User: The target is ferredoxin.

Target sequence: MTYIIAEPCVGTCDTACVEVCPVDCIHGPEDKSGAGAEAKADGFDPDGKQLYIDPEECIDCGACEPECPVEAIFEESEVPEEWSKYTKINYEWFGQEFPG

Starting binder: SRRRRILRSFDDVIEAIEEGRMSERALERFARKVRSYPAIVRDDVVMELLRRIMAAFERVKRMPPAERRRALRDYFRTNRSFVALYERARRRLQ

Co-folded model of the target and the binder:
Amino acid sequence: MTYIIAEPCVGTCDTACVEVCPVDCIHGPEDKSGAGAEAKADGFDPDGKQLYIDPEECIDCGACEPECPVEAIFEESEVPEEWSKYTKINYEWFGQEFPG
Amino acid sequence: SRRRRILRSFDDVIEAIEEGRMSERALERFARKVRSYPAIVRDDVVMELLRRIMAAFERVKRMPPAERRRALRDYFRTNRSFVALYERARRRLQ
């Protein structure tokens, strides 16, 4: 199981979730190095962008969910229907097979 | 605080290991994150805790998955030296 970052993150990219992830599996939209460093930088423009959780590295601890100020993060099984497409988007960002 | 966040991270990582949800790669990323905090790196007790978790994982990596998980769970819950060390680290991180 993993956690999914959904539509409220688009245009926000707060990064509080990055700080609490024990395995640094949350990435910025252009961050090749991981750990969300890009989205934390001064001058980062969040417009049209979101953060992504790596499903293969996530340890399913849930620490990120309560830290998101726009409530964009959900356990995979609890992603609201209106945002169900974000499950696939999150997996495919990493080139991983979407299980559904 | 950062110290409480690190403590929660150790708790979460131990739980993940005990439940078979931790990969070697994820554990390496955890170790890197802990080492990225200068105040934590200077804490010998916390760093020894990290070292022992890493060493325990290394000792069992060639075991079958179910045996590996059982061995790590037994170690984390019943090894007197490890349990005492974890309690010391917990006090320093609060």

Model: Every structure here is predicted, and every binding outcome is inferred from those predictions rather than measured.

User: In the binder's first helix, Arg5 rests on target Val20, and Val13 grazes target Pro22 and Ile59. How do tyrosine in place of Arg5 and isoleucine in place of Val13 look for binding?

Model: Unremarkable, with predicted binding about unchanged. Tyr5 keeps target Val20 and hydrogen-bonds to its backbone, Ile13 brushes target Val23 and Ile59, and binder Ser9 leaves target Pro22. Gain and loss may cancel. The starting binder remains the current lead.

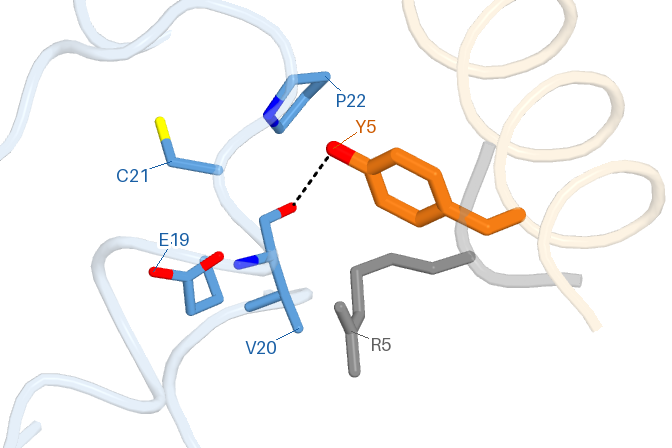
Tyrosine (orange) in place of binder Arg5 (gray), with target residues including Val20 and Pro22 in blue. In every panel, a dashed line is a polar contact in that particular model; the discussion ignores those that don't recur across predictions.

User: Binder Met22, in a loop, lies against target Ile59. Tell me what phenylalanine in its place does to affinity.

Model: Lowers it sharply, in the prediction. Phe22 touches target Val23 and Ile59, and binder Arg21 meets target Asp60, but binder Ala26 loses target Val23. The rigid ring may crowd its neighbours.

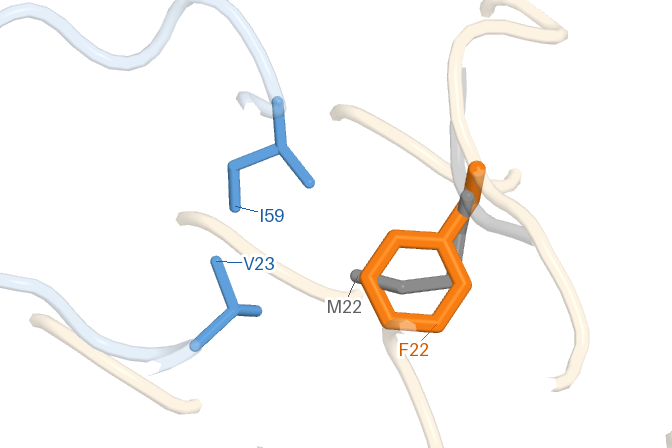
Phenylalanine in place of binder Met22, with target Val23 and Ile59.

User: Binder Arg29, in the second helix, touches target Val23 and hydrogen-bonds to the backbone there and at Asp24. Binder Ala55, in the fourth helix, has no steady target contact. With asparagine in place of Arg29 and glycine in place of Ala55, is binding tightened or loosened?

Model: Tightened, by the look of the prediction, and both join the current lead. Asn29 keeps the target Val23 contacts and hydrogen-bonds to target Glu57, which loses its bond to binder Ala26. Gly55 makes no steady contact. A short polar side chain may fit position 29 better, though this step cannot apportion the credit.

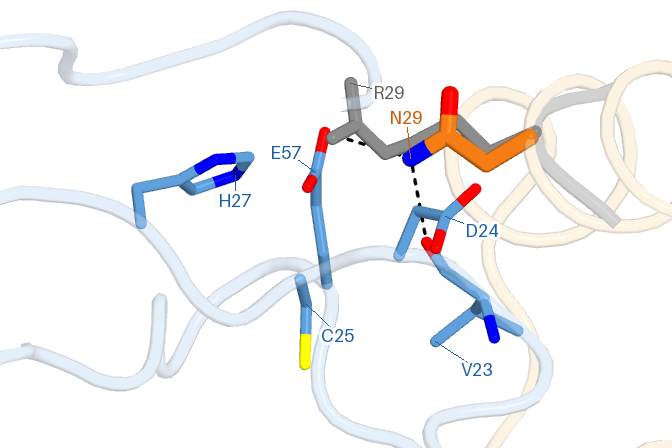
Asparagine in place of binder Arg29, with target Val23, Asp24 and Glu57.

User: Binder Asp12, in the first helix, touches target Cys61, and binder Met22 touches target Ile59. How do arginine in place of Asp12 and phenylalanine in place of Met22 look?

Model: Poor; predicted binding deteriorates greatly. Arg12 reaches target Cys61 and Ala63, and Phe22 keeps Ile59, but binder Phe30 leaves target Pro22 and binder Lys33 loses its bond to target Val18. Phenylalanine was harmful alone, so arginine's share is unclear.

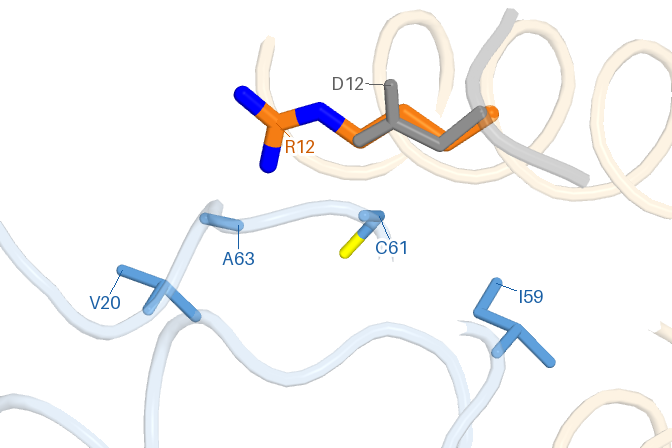
Arginine in place of binder Asp12, with target Cys61 and Ala63.

User: Binder Val13 grazes target Pro22 and Ile59, and binder Phe30 leans on that proline. Tell me what phenylalanine in place of Val13 and tryptophan in place of Phe30 do to affinity.

Model: They lower predicted affinity steeply. No reliable arrangement of the complex emerges, so the new contacts are unknown. The added bulk might disturb how the binder's helices fit together.

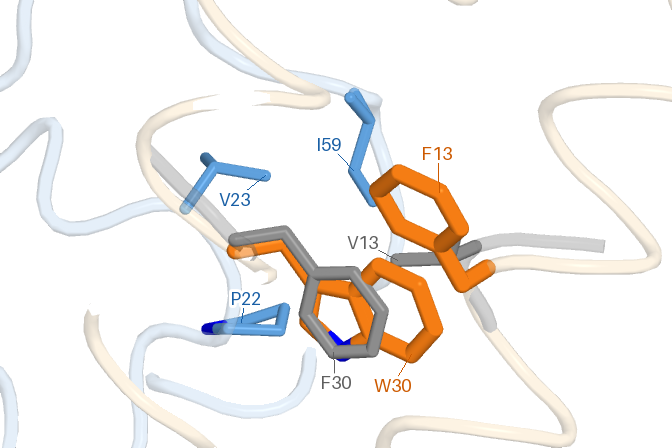
Phenylalanine in place of binder Val13 and tryptophan in place of Phe30, with target Pro22, Val23 and Ile59.

User: Binder Arg21, in the loop, hydrogen-bonds to the backbone of target Ile59, while binder Phe30 meets target Pro22. With asparagine in place of Arg21 and valine in place of Phe30, is binding tightened or loosened?

Model: Greatly loosened, as modelled, and the binder cannot be placed with confidence. The shorter side chains may lack reach, but neither can be blamed alone.

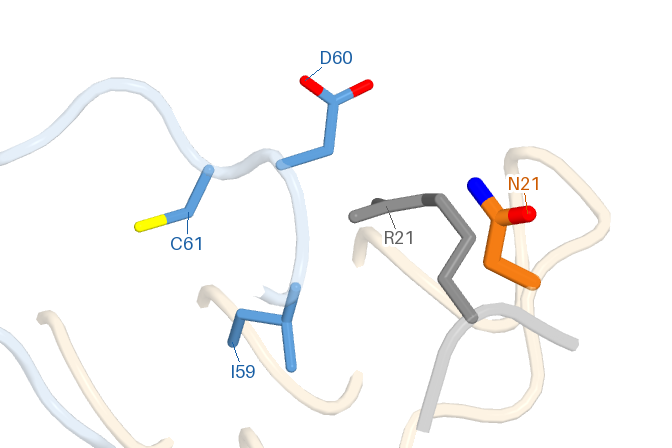
Asparagine in place of binder Arg21, laid onto the earlier design's pose, with target Ile59, Asp60 and Cys61.

User: In the current lead's second helix, Arg25 forms salt bridges with target Asp54, Glu56 and Glu57. Binder Val13 skims target Pro22 and Ile59. How do methionine in place of Val13 and tyrosine in place of Arg25 look?

Model: Poor; computed binding falls a long way, leaving no trustworthy placement. Removing a positive charge beside an acidic patch is a plausible cause, though methionine may contribute.

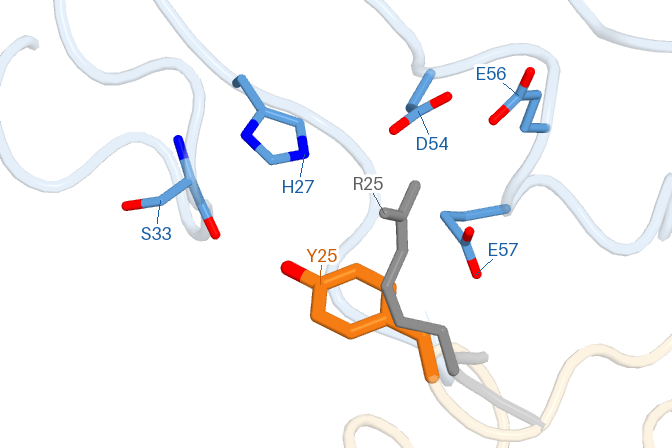
Tyrosine in place of binder Arg25, with target Asp54, Glu56 and Glu57.

User: Binder Asp12 sits against target Cys61. Tell me what leucine in its place does to affinity.

Model: Raises it, by prediction, so Leu12 enters the current lead. It covers target Pro22 as well as Cys61, and this nonpolar surface probably suits a hydrocarbon better than a carboxylate. Binder Arg5 trades target Val20 for a salt bridge with Glu19, while binder Phe30 and Lys33 release target Pro22 and Val18, respectively.

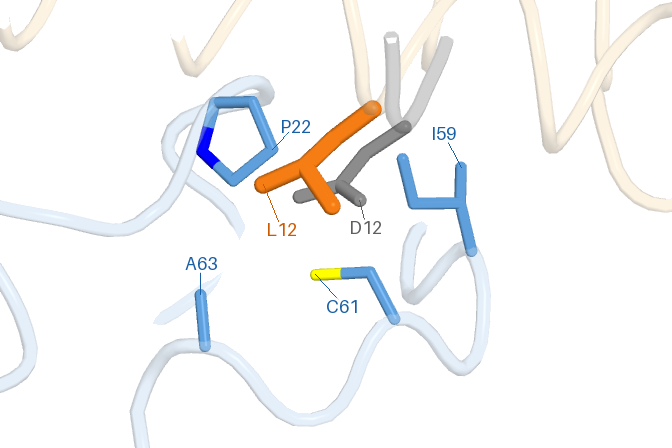
Leucine in place of binder Asp12, with target Pro22 and Cys61.

User: Binder Arg25 pairs with target Asp54, Glu56 and Glu57. With glutamate in its place, is binding tightened or loosened?

Model: Much loosened, the prediction suggests. Those salt bridges vanish, as does the one from binder Arg5 to target Glu19. Glu25 puts a negative charge beside target Glu57, so repulsion probably replaces attraction.

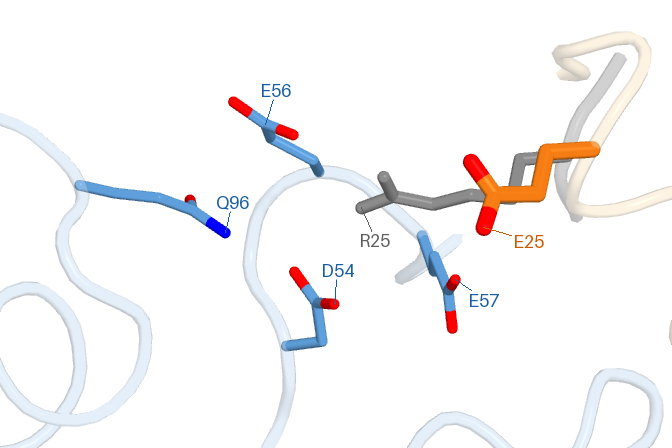
Glutamate in place of binder Arg25, with target Asp54, Glu56 and Glu57.

User: Binder Lys33, in the second helix, forms a salt bridge with target Asp24, touches target Pro22 and bonds to the backbone of target Cys21. How does histidine in its place look?

Model: Poor; predicted binding deteriorates. His33 still touches target Pro22 and hydrogen-bonds to Asp24, but the salt bridge and backbone bond are gone. Shorter and mostly neutral, histidine seems to lack the reach and charge.

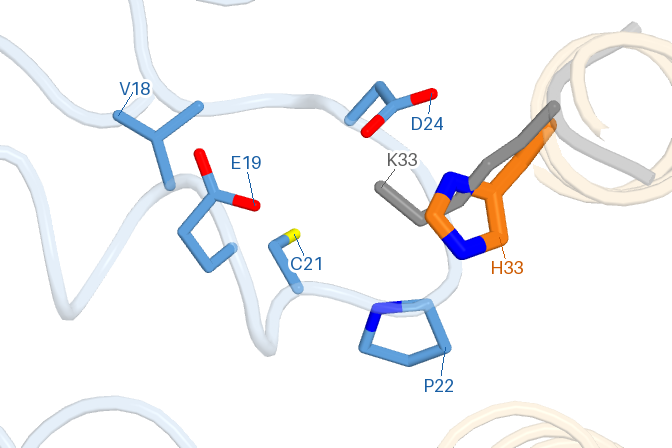
Histidine in place of binder Lys33, with target Cys21, Pro22 and Asp24.

User: Binder Asn29 hydrogen-bonds to target Glu57 and the Val23 backbone. Binder Phe57, in the fourth helix, has no lasting target contact. Tell me what arginine in place of Asn29 and tyrosine in place of Phe57 do to affinity.

Model: They lower it, as computed. Arg29 bonds to the target backbone at Val23, Asp24 and Ser33, but the Glu57 hydrogen bond goes, and binder Arg25 loses target Glu56. Binder Tyr57 makes no steady contact. The nearby arginines may compete.

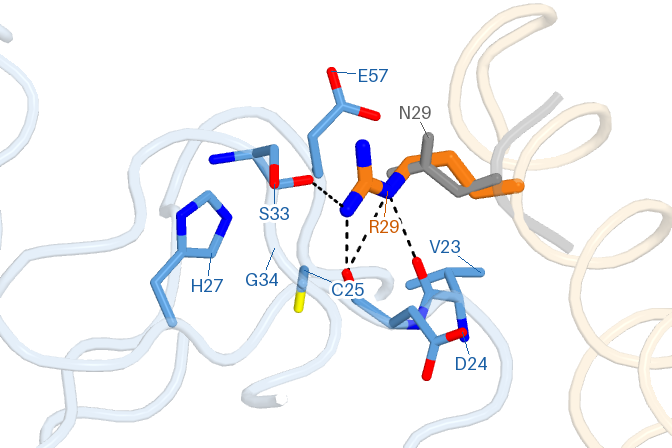
Arginine in place of binder Asn29, with target Val23, Asp24, Ser33 and Glu57.

User: Binder Asn29 holds target Val23 and Glu57, while binder Met54, in the fourth helix, has no regular target partner. With arginine in place of Asn29 and threonine in place of Met54, is binding tightened or loosened?

Model: Loosened, going by the prediction. Arg29 makes the same backbone bonds, binder Arg25 again loses target Glu56, and Thr54 gains no partner. The repetition points toward arginine without isolating it.

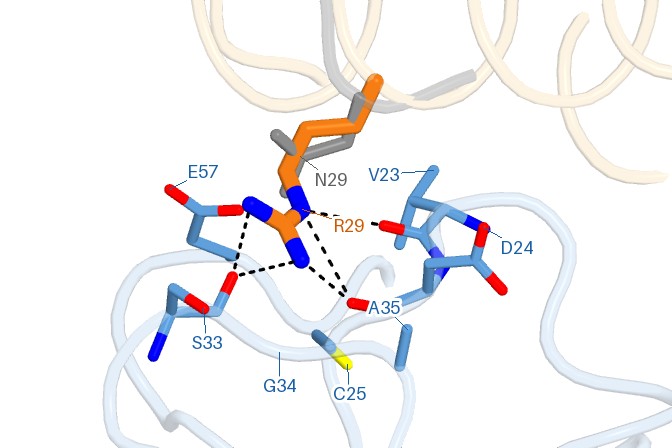
Arginine in place of binder Asn29, with target Val23, Asp24 and Ser33.

User: Binder Arg25 bridges to the target's acidic patch, and neighbouring Ala26 touches target Val23 and Glu57. How do lysine in place of Arg25 and leucine in place of Ala26 look?

Model: Poor; modelled binding deteriorates severely. Lys25 bridges only to target Glu57, while Leu26 keeps alanine's partners. Among other shifts, binder Leu12 leaves target Pro22 and binder Phe30 regains it. Lysine may not match arginine's broad charged tip, or leucine may crowd the interface.

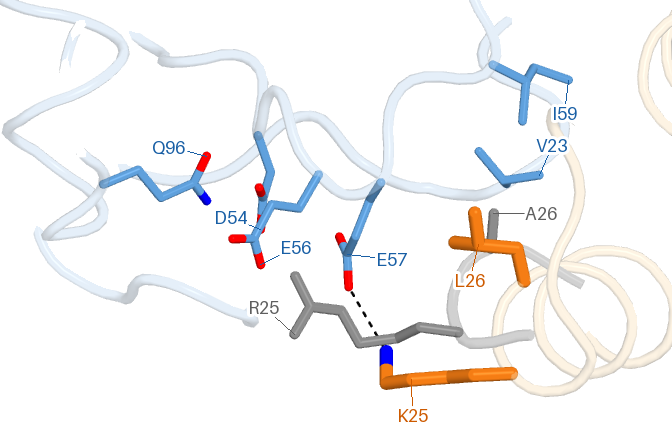
Lysine in place of binder Arg25 and leucine in place of Ala26, with target Val23, Asp54, Glu56 and Glu57.

User: Neither binder Val34, in the second helix, nor Asn79, in a loop, steadily touches the target. Tell me what leucine in place of Val34 and aspartate in place of Asn79 do to affinity.

Model: They raise predicted affinity, and both pass into the current lead. Neither makes steady target contact, and binder Arg5 loses its salt bridge to target Glu19, so the contacts do not explain the gain.

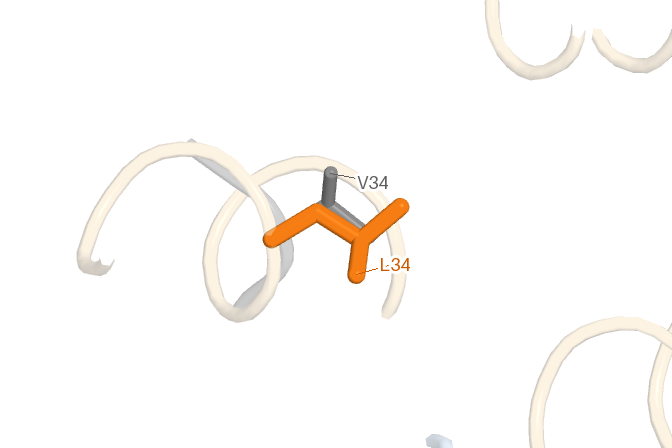
Leucine in place of binder Val34, with no target residue close enough to draw.

User: Binder Leu12 covers target Pro22 and Cys61, and binder Asn29 bonds to target Val23 and Glu57. With isoleucine in place of Leu12 and arginine in place of Asn29, is binding tightened or loosened?

Model: Loosened a great deal, in the model. Ile12 keeps only target Cys61. Arg29 bridges to target Glu57 and bonds to the Asp24 backbone, while binder Arg21 loses its bond to target Asp60. Isoleucine's earlier branching may fit less well, but arginine could share the blame.

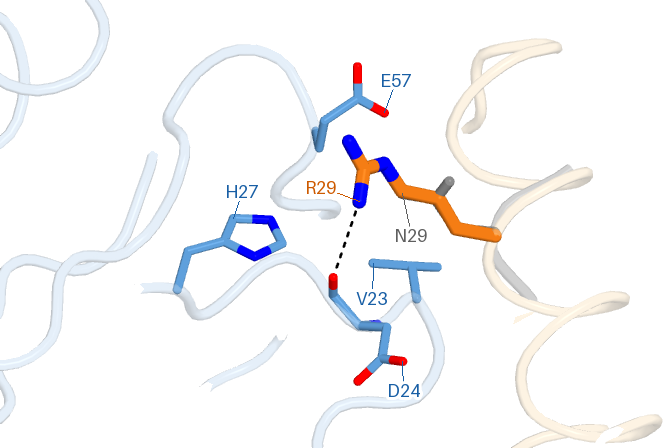
Arginine in place of binder Asn29, with target Val23, Asp24 and Glu57.

User: Binder Met22 rests on target Ile59, and binder Asn29 bonds to target Val23 and Glu57. How do alanine in place of Met22 and leucine in place of Asn29 look?

Model: Poor; binding is expected to weaken. Ala22 scarcely reaches target Ile59, and Leu29 touches asparagine's partners without hydrogen bonds. Binder Arg25 and Ala26 also lose packing. Either substitution could be responsible.

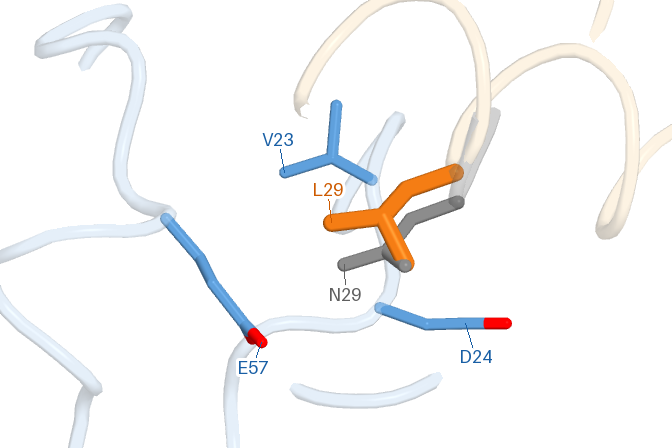
Leucine in place of binder Asn29, with target Val23, Asp24 and Glu57.

User: In the current lead, Met22 still meets target Ile59. Tell me what phenylalanine in its place, alone, does to affinity now.

Model: Lowers it, according to the prediction. Phe22 only grazes target Ile59, suggesting that flexible methionine settles into this spot better than a ring.

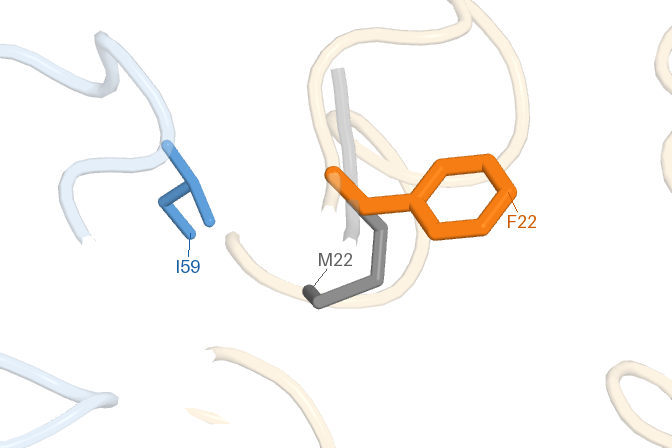
Phenylalanine in place of binder Met22, with target Ile59.

User: Binder Ser9, in the first helix, touches target Pro22, and binder Ala26 touches target Val23. With methionine in place of Ser9 and leucine in place of Ala26, is binding tightened or loosened?

Model: Loosened, as predicted here. Met9 adds target Val20 and Leu26 adds target Glu57, and binder Phe30 and Lys33 gain packing too. However, binder Asn29 loses its hydrogen bond to Glu57, so the bulk may displace a more useful interaction.

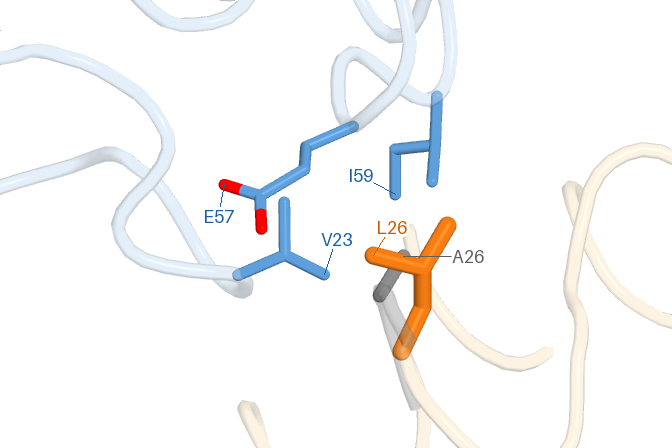
Leucine in place of binder Ala26, with target Val23, Glu57 and Ile59.

User: Binder Leu12 lies across target Pro22 and Cys61. How does proline in its place look?

Model: Poor; predicted binding drops sharply. Pro12 retains only target Cys61. Despite some new packing elsewhere, binder Arg5, Ser9 and Arg21 lose contacts with target Glu19, Pro22 and Asp60, respectively. Proline lacks a backbone amide hydrogen and probably distorts the helix.

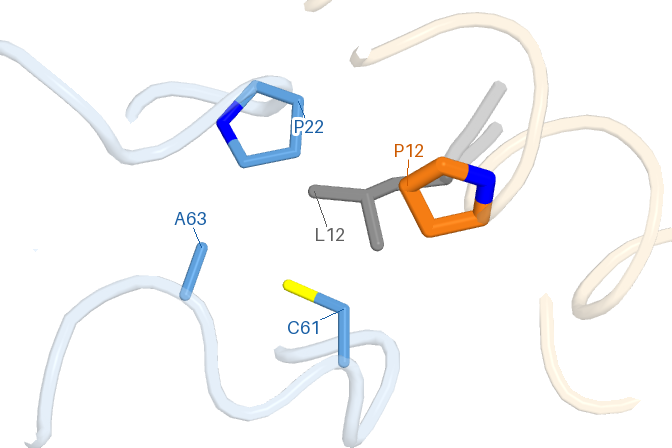
Proline in place of binder Leu12, with target Pro22, Cys61 and Ala63.

User: Which design comes out best?

Model: The current lead, carrying Leu12, Asn29, Leu34, Gly55 and Asp79. It is predicted to bind far better than the start, with a confidently modelled interface.

Final sequence: SRRRRILRSFDLVIEAIEEGRMSERALENFARKLRSYPAIVRDDVVMELLRRIMGAFERVKRMPPAERRRALRDYFRTDRSFVALYERARRRLQ

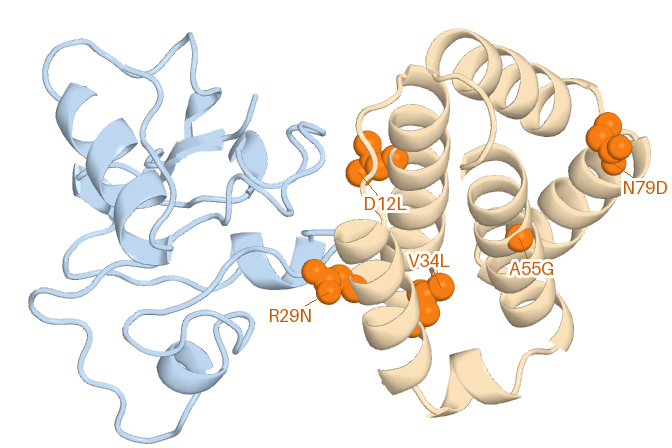
The final complex, with the target pale blue, the binder pale orange and the substituted side chains as orange spheres.

User: What does this target want from a binder?

Model: The predictions favor nonpolar side chains against the target's Pro22, Cys61 and Ile59, particularly binder Leu12 and flexible Met22. They favor long, positive side chains at the acidic sites, with binder Arg25 facing target Glu57 and binder Lys33 facing target Asp24. Less certainly, since the evidence comes from paired substitutions, they favor binder Arg21 bonding to the target backbone, small Ala26 against target Val23, and compact, polar Asn29 between target Val23 and Glu57.

In the binder, they disfavor negative charge at 25, proline at 12, phenylalanine at 22 and histidine at 33, and possibly arginine at 29 or much more bulk at 13, 26 and 30. Extra contacts alone do not reliably improve predicted binding.